Our target was a DUF1564 family protein from Leptospira.

Target sequence: MEEKFVQYLIRKKVLRRIDLRVSSDLSLLWDFAVRKTGDPKFLYSHLLQSYRIRKVGGRLSQWEFRKFARNDSRKRICVDFRDYWESACLAYGHGTSVSGFMNALLELEKDRLSRPSALFGLDRVA

Starting binder sequence: MFRFFSKKNFFRAMLHAAADDLEDRLEYEEEKRGGEDSDDRIEDIKERIKEFFEFFRELFERYFRR

Computed backbone of the complex, before any changes:
Amino acid sequence: MEEKFVQYLIRKKVLRRIDLRVSSDLSLLWDFAVRKTGDPKFLYSHLLQSYRIRKVGGRLSQWEFRKFARNDSRKRICVDFRDYWESACLAYGHGTSVSGFMNALLELEKDRLSRPSALFGLDRVA
Amino acid sequence: MFRFFSKKNFFRAMLHAAADDLEDRLEYEEEKRGGEDSDDRIEDIKERIKEFFEFFRELFERYFRR
């Protein structure tokens, strides 16, 4: 039922289906944060916004981006199409994969995402 | 270990995204079959290209404006 509506949004280039790899040690944090935001696409958007607001580009220049083994999680998610393009461009600019980039942002947001009310008042989102 | 942001790789990813979007559109139009859909297909492709350049310009201004 919901699948037909999702397929429609994919065709209209509102959503993009991706396989996001998440390191095994961050997978529970990802799942917890998804429950807090209500949907993986909102967490994805939040992480991307954190890159912009916290200006972490300089910190990522020396970041050791993760590599993914078979036992690392694979999150099949739909995300905002424009968020995917932006994150891919940034990932390639930083010399990593989309999954490596998003895992870096997830790790940088780890303490904020672990708290019960972290996603609204603390990010200072415009 | 790589330490500097690569504008070249950024733009290469942008070109890849555009090519991927266009390929998806071409596959869809081939499945519809029919020559009369050619004009609608061309106009849809033009709209996609316009949307891509608008988004590309937005990203460029966001990250490389000087």

Every structure and binding outcome here was predicted by computer, and none was measured.

Due to D20->E + D24->E + R25->T in the binder, the predicted interaction was reinforced. On the first helix, E24 kept the salt bridge to the target's K13, now with a longer side chain. E20 gave up a bridge to the target's R16 and only grazed that residue and W85. T25 brushed the target's K13, where the arginine had brushed R11. Shedding a positive charge beside these basic residues may have helped, but the contacts showed no clear gain. This became our working design.

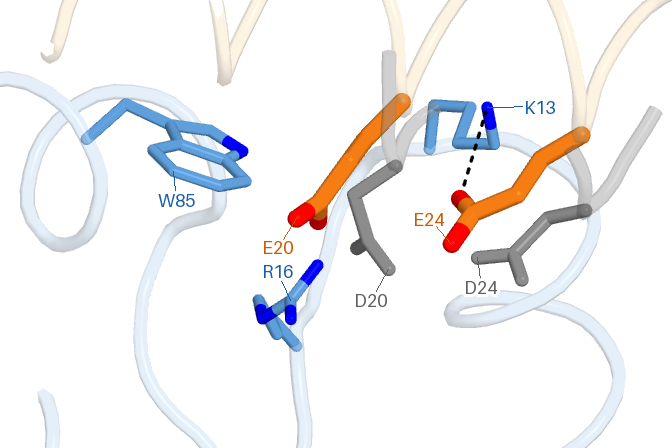
D24->E and D20->E beside the target's K13, R16 and W85, with old side chains in gray, new ones in orange and target residues in blue. The close-ups each come from a single predicted structure, whose polar contacts are dashed; the text follows the consensus of the predictions, so the two can differ.

Predicted affinity for the M1->Q + E20->D + R62->Q + Y63->F variant went down sharply. No reliable pose emerged, so we can only ask what was taken away. On the binder's second helix, R62 had formed a salt bridge with the target's E86, while Y63 hydrogen-bonded to E86 and rested against Y51 and L90. Glutamine lacks the charge and phenylalanine the hydroxyl, so leaving that carboxylate without these partners is a plausible cause.

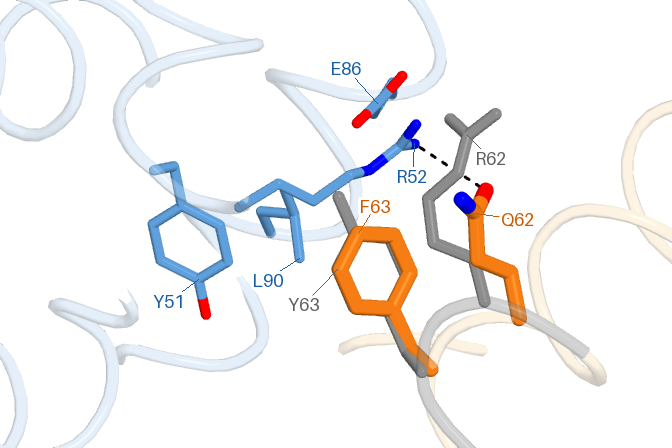
Y63->F and R62->Q with the target's Y51, R52, E86 and L90.

Swapping in M1->V + A13->L + F55->I + R62->E gave a far weaker predicted binder, with no dependable placement on the target. The binder's small A13 had sat against the target's C89 and Y92, where leucine might not fit, and F55 had covered R82, W85 and E86. A glutamate at binder position 62 would also face the target's E86 with the same charge. Any of these could have contributed.

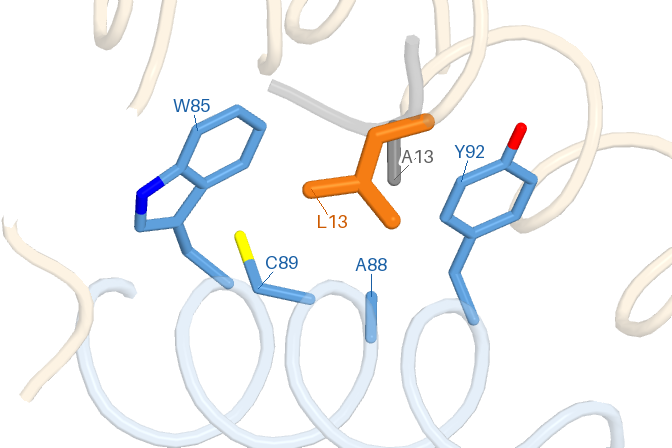
A13->L among the target's W85, A88, C89 and Y92.

The R3->K + E31->S + F52->P swaps compromised predicted affinity. In the binder's opening loop, R3 had paired its backbone with the target's S61, hydrogen-bonded to the backbone of W63 and leaned on F65. Lysine retained only a hydrogen bond to S61. Proline, which tends to disrupt helices, entered the second helix and touched the target's W85, whereas F52 had met F81. Binder position 31 made no lasting contact either way, and E24 lost its bridge to the target's K13.

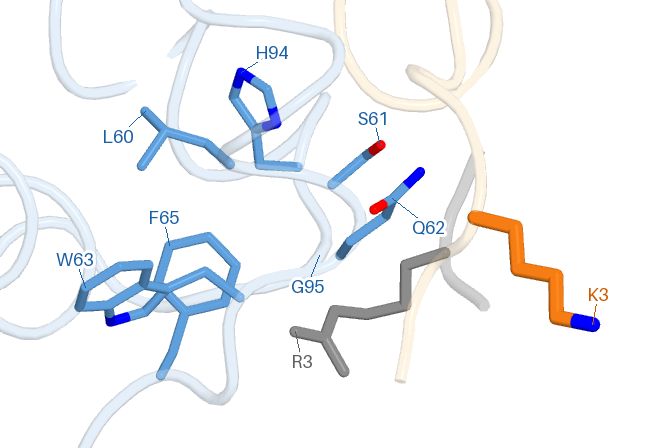
R3->K near the target's S61, W63 and F65.

R3->Q + F10->I + E31->D was expected to weaken binding severely. The complex could not be modelled with confidence. Besides replacing R3 again, this design removed the binder's F10 ring from the target's C89 and L90. Isoleucine is hydrophobic too, but shorter and branched near the backbone, so it may not have covered the same surface.

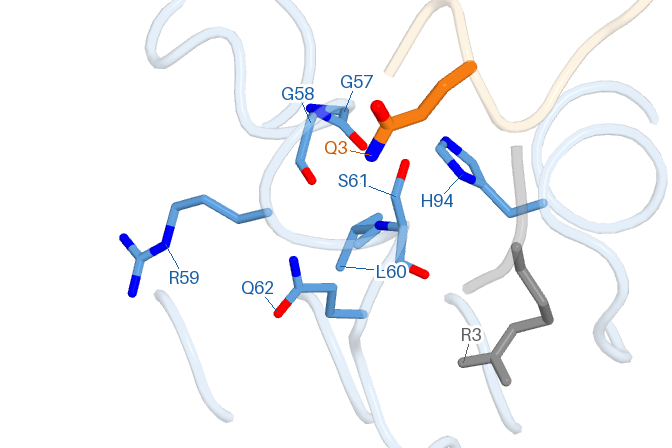
R3->Q near the target's L60, S61 and Q62, with the variant laid onto the earlier design's pose.

Due to E20->V alone, the modelled interaction grew stronger. The binder's glutamate had only skimmed the target's R16 and W85, whereas valine settled against W85. A small nonpolar group presumably suited the tryptophan ring better than a charge with no firm partner. We carried V20 forward.

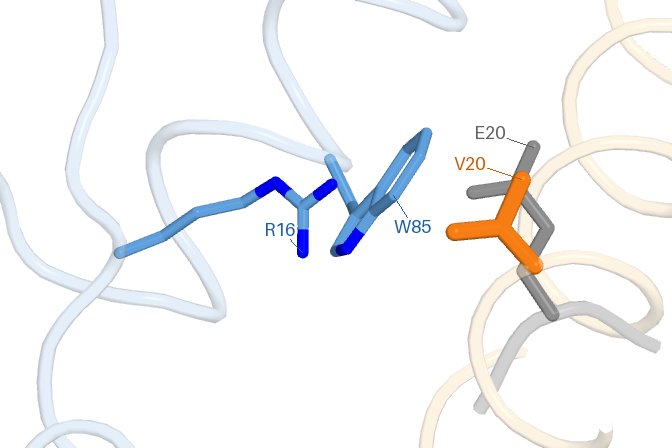
E20->V beside the target's R16 and W85.

Predicted affinity for the M14->F + F55->M + E58->I + R66->Q variant went up. The binder's M14 had rested on the target's C89, and F14 added both packing and a backbone hydrogen bond with W85. From the second helix, the flexible M55 lay across the target's R82, W85 and E86. I58 gave up the salt bridge to the target's R82, but the binder's E51 took it over, while position 66 stayed clear of the interface.

The binder's A18 now met the target's W85 as V20 left it, and A13 and F52 lost their contacts with the target's C89 and F81, respectively. The benefit may have come from this repacking around the tryptophan, and all four swaps entered the working design.

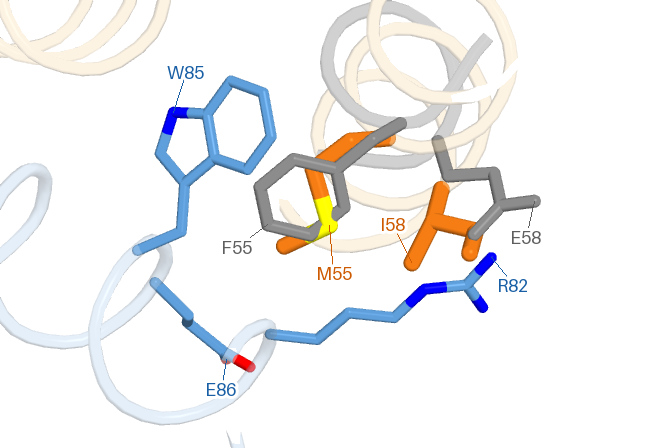
F55->M and E58->I with the target's R82, W85 and E86.

With A17->L + E24->D + M55->E + Y63->F swapped in, the binder ended up much weaker in the prediction. It had no trustworthy pose. Leucine might have crowded the target's W85, where the binder's A17 had sat, and E55 would bring a negative charge next to both W85 and E86. The design also shortened the acid that bridged to the target's K13 and R16, and again removed the Y63 hydroxyl that bonded to the target's E86.

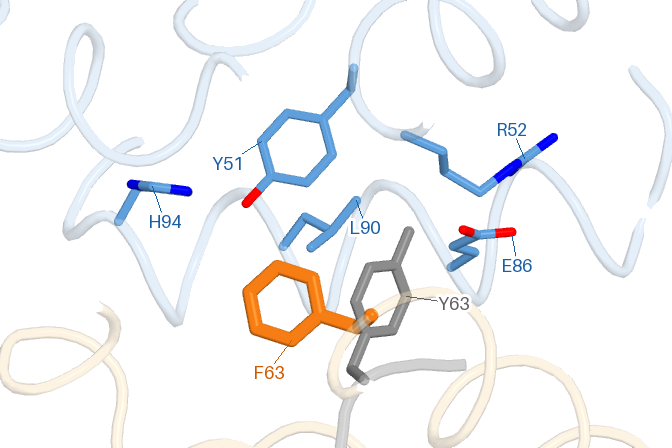
Y63->F near the target's Y51, E86 and L90, with the variant laid onto the earlier design's pose.

The I58->F swap badly compromised predicted affinity. Isoleucine had hardly reached the target's R82, and phenylalanine did pack against it, but the whole binder shifted. New contacts appeared, including the binder's H16 on the target's Y92, while S6, N9 and F10 lost their holds on the target's G93, Y92 and L90. Accommodating the larger ring seems to have pulled the binder off that patch, so a local gain can be costly elsewhere.

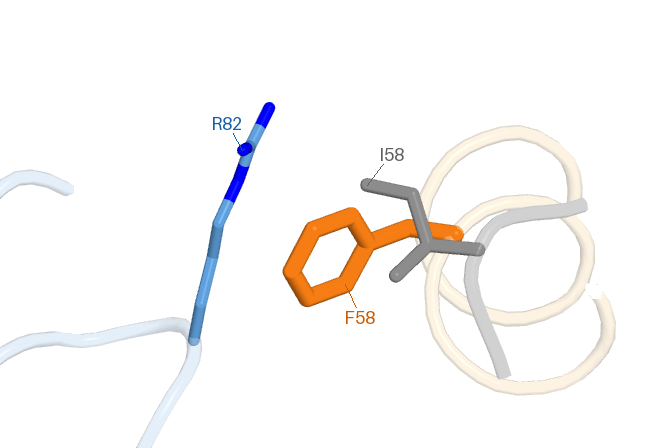
I58->F beside the target's R82.

H16->R + A17->V + D39->E was expected to improve binding. The binder's A17 had touched the target's W85, and valine reached Y84 as well, a modest increase in nonpolar bulk that plausibly suited these aromatic rings. The binder's new R16 just grazed the target's Y92, which histidine had not steadily reached, and position 39 remained out of contact. A salt bridge also appeared between the binder's E47 and the target's K12. No single swap could be credited, and all three joined the working design.

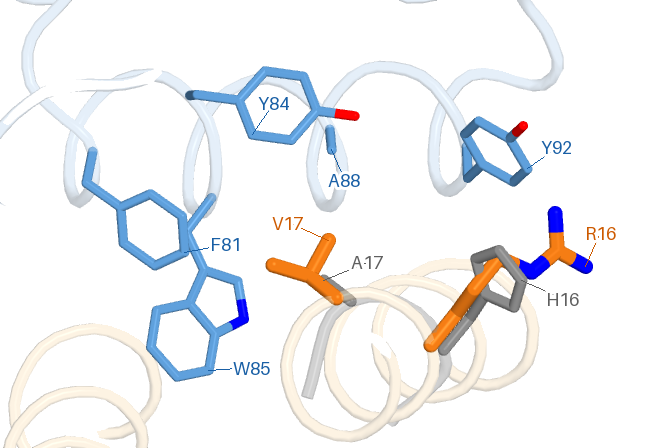
A17->V and H16->R with the target's Y84, W85 and Y92.

Due to N9->F + F14->N + E24->D, the predicted interaction was undermined. The binder's F9 made less contact with the target's Y92 than asparagine had. N14 hydrogen-bonded to the target's W85 and still touched C89, but the ring packing on W85 was gone. D24 bridged to the target's R16 instead of K13. The binder's F5, S6 and F10 also lost contacts with the target's H94, G93 and C89, which may have outweighed the small gains nearby.

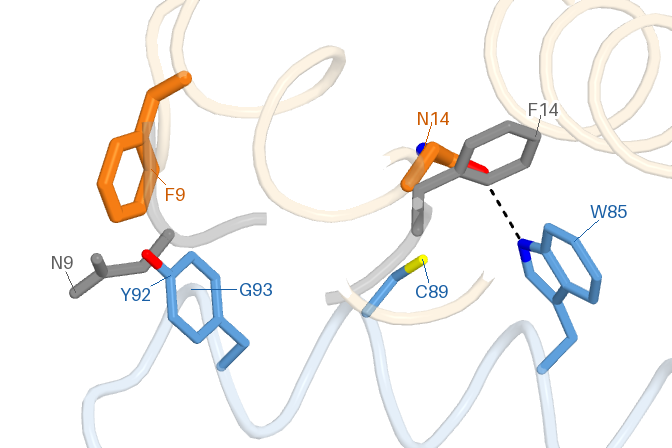
F14->N and N9->F with the target's W85, C89, Y92 and G93.

Predicted affinity for the F5->L + S6->T + N9->S + M55->F variant went down. In the binder's opening loop, L5 kept contact with the target's G93 and H94 but no longer reached L90, and T6 lost serine's backbone pairing with G93. S9 traded packing on the target's Y92 for a hydrogen bond and contact with G93, while F55 missed E86. The pose moved, suggesting that the original loop had helped to seat the binder.

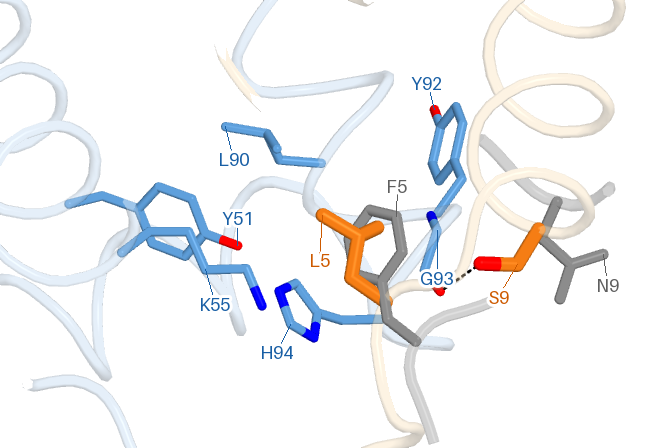
F5->L and N9->S near the target's L90, Y92, G93 and H94.

Putting in F14->D + V17->A + I58->V + R62->Q left a much weaker predicted binder, for which no convincing pose was found. Aspartate put a charge where the binder's F14 had covered the target's W85 and C89, and alanine trimmed the side chain that had reached Y84. Glutamine at binder position 62 could not keep the salt bridge to the target's E86. Position 58 had made little contact, so those other changes were the likelier causes.

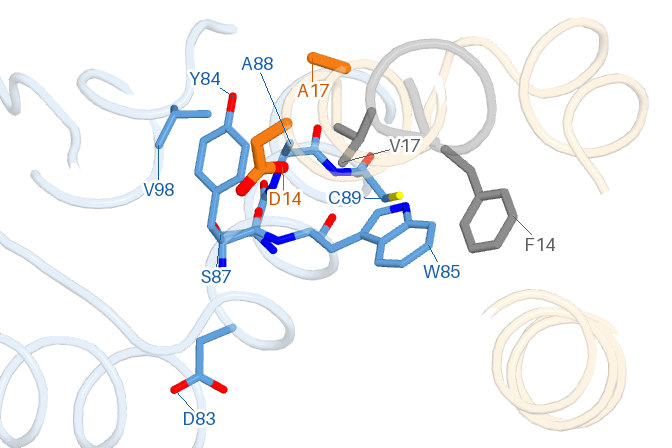
F14->D and V17->A near the target's Y84, W85 and C89, with the variant laid onto the earlier design's pose.

The F5->A + F14->Q + Y28->E swaps lowered predicted affinity. A5 only brushed the target's G93, where the binder's ring had spanned L90, G93 and H94. Q14, like asparagine before it, hydrogen-bonded to the target's W85 without packing on it. E28 exchanged tyrosine's packing and hydrogen bond with the target's R11 for a bridge to K13. The binder shifted, and its S6, N9 and F10 lost contacts. The new polar links apparently could not make up for the missing rings.

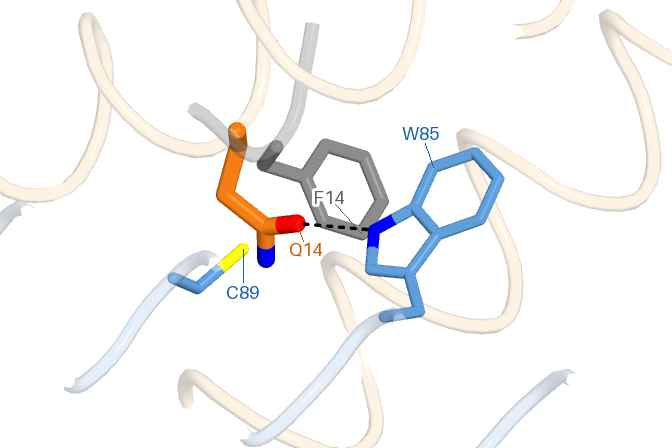
F14->Q with the target's W85 and C89.

L59->G was expected to weaken binding. The binder's leucine had packed against the target's E86, and glycine made no stable contact. The binder's M55 also lost E86, and E47 lost its bridge to the target's K12, although Y63 gained a contact with the target's R52. Glycine probably left a gap, and may have loosened the second helix too.

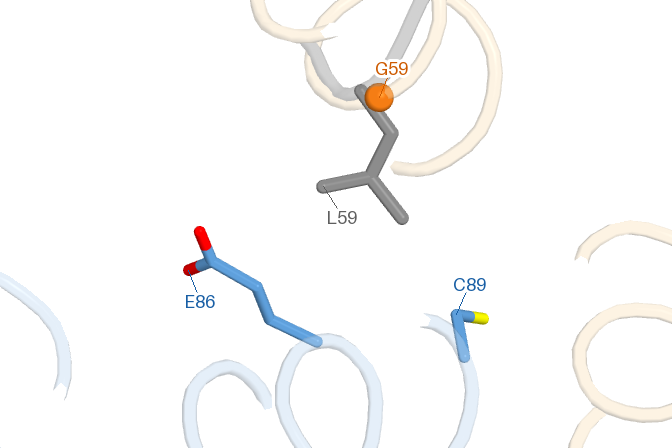
L59->G beside the target's E86 and C89.

Due to R33->E, the predicted interaction was essentially undisturbed. Neither side chain at this position on the binder's first helix made steady contact with the target, which likely explains why reversing the charge mattered so little. The working design kept its arginine.

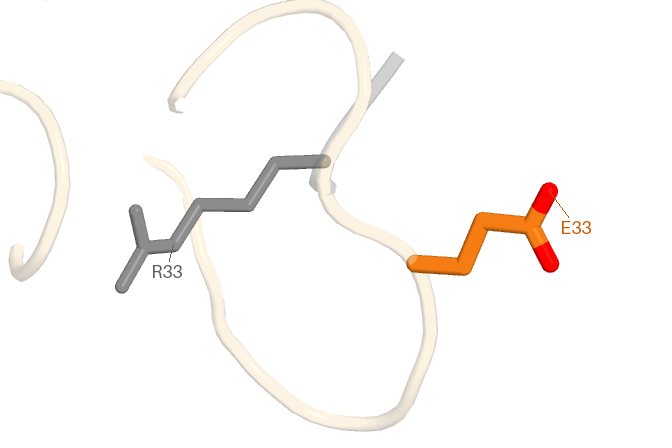
R33->E, with the old binder laid onto the new pose and no target residue close enough to be drawn.

Predicted affinity for the N9->S + D21->Q + Y28->Q + R48->L variant fell steeply. The binder's Q21 lost aspartate's salt bridge to the target's K13, instead hydrogen-bonding to R16 and packing on R16, F81 and Y84. L48 kept arginine's contact with the target's K13 and added W85. But S9 and Q28 let go of the target's Y92 and R11, and as the pose shifted, the binder's S6 and F10 came off the target's G93, C89 and L90. Gains in the middle apparently did not offset losses at both ends.

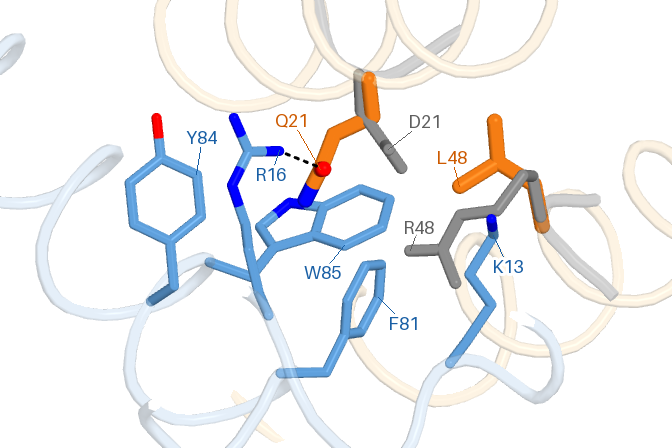
D21->Q and R48->L with the target's K13, R16, F81, Y84 and W85, with the old binder laid onto the new pose.

The best design overall was the one completed by H16->R + A17->V + D39->E. It also carried M14->F, D20->V, D24->E, R25->T, F55->M, E58->I and R66->Q relative to the start. It was predicted to bind far better than the starting design, with a confidently modelled interface.

Final binder sequence: MFRFFSKKNFFRAFLRVAAVDLEETLEYEEEKRGGEDSEDRIEDIKERIKEFFEMFRILFERYFRQ

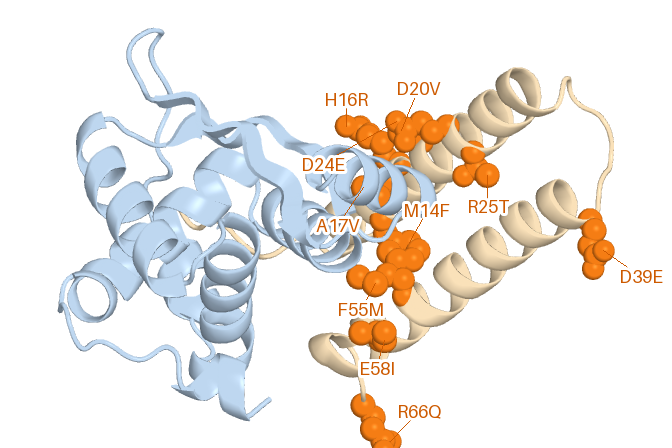
The whole final complex, with the target in pale blue, the binder in pale orange and side chains that differ from the start as orange spheres.

So what did this target want? The predictions favored nonpolar cover over the helix carrying its Y84, W85, C89 and L90: rings at binder positions 10 and 14, small side chains at 13, 17 and 18, and methionine at 55. They favored keeping the binder's F5, S6 and N9 against the target's stretch from L90 to H94, with R3 holding the region around S61.

Around that core, they favored the binder's acidic D21 and E24 for the target's K13, D44 and E47 for K12, and E51 for R82, along with Y28 against R11. The target's E86 was met by the binder's L59, the positive charge of R62 and the hydroxyl of Y63. Most of these preferences were inferred from contacts and combined swaps, so they remain tentative.

Single swaps gave the firmest guidance, favoring valine over glutamate at binder position 20 and arguing against phenylalanine at 58 and glycine at 59. More broadly, the predictions argued against polar residues at binder position 14, against stripping the target's E86 of its partners, and against any new contact that came at the cost of the binder's hold around the target's L90 and G93.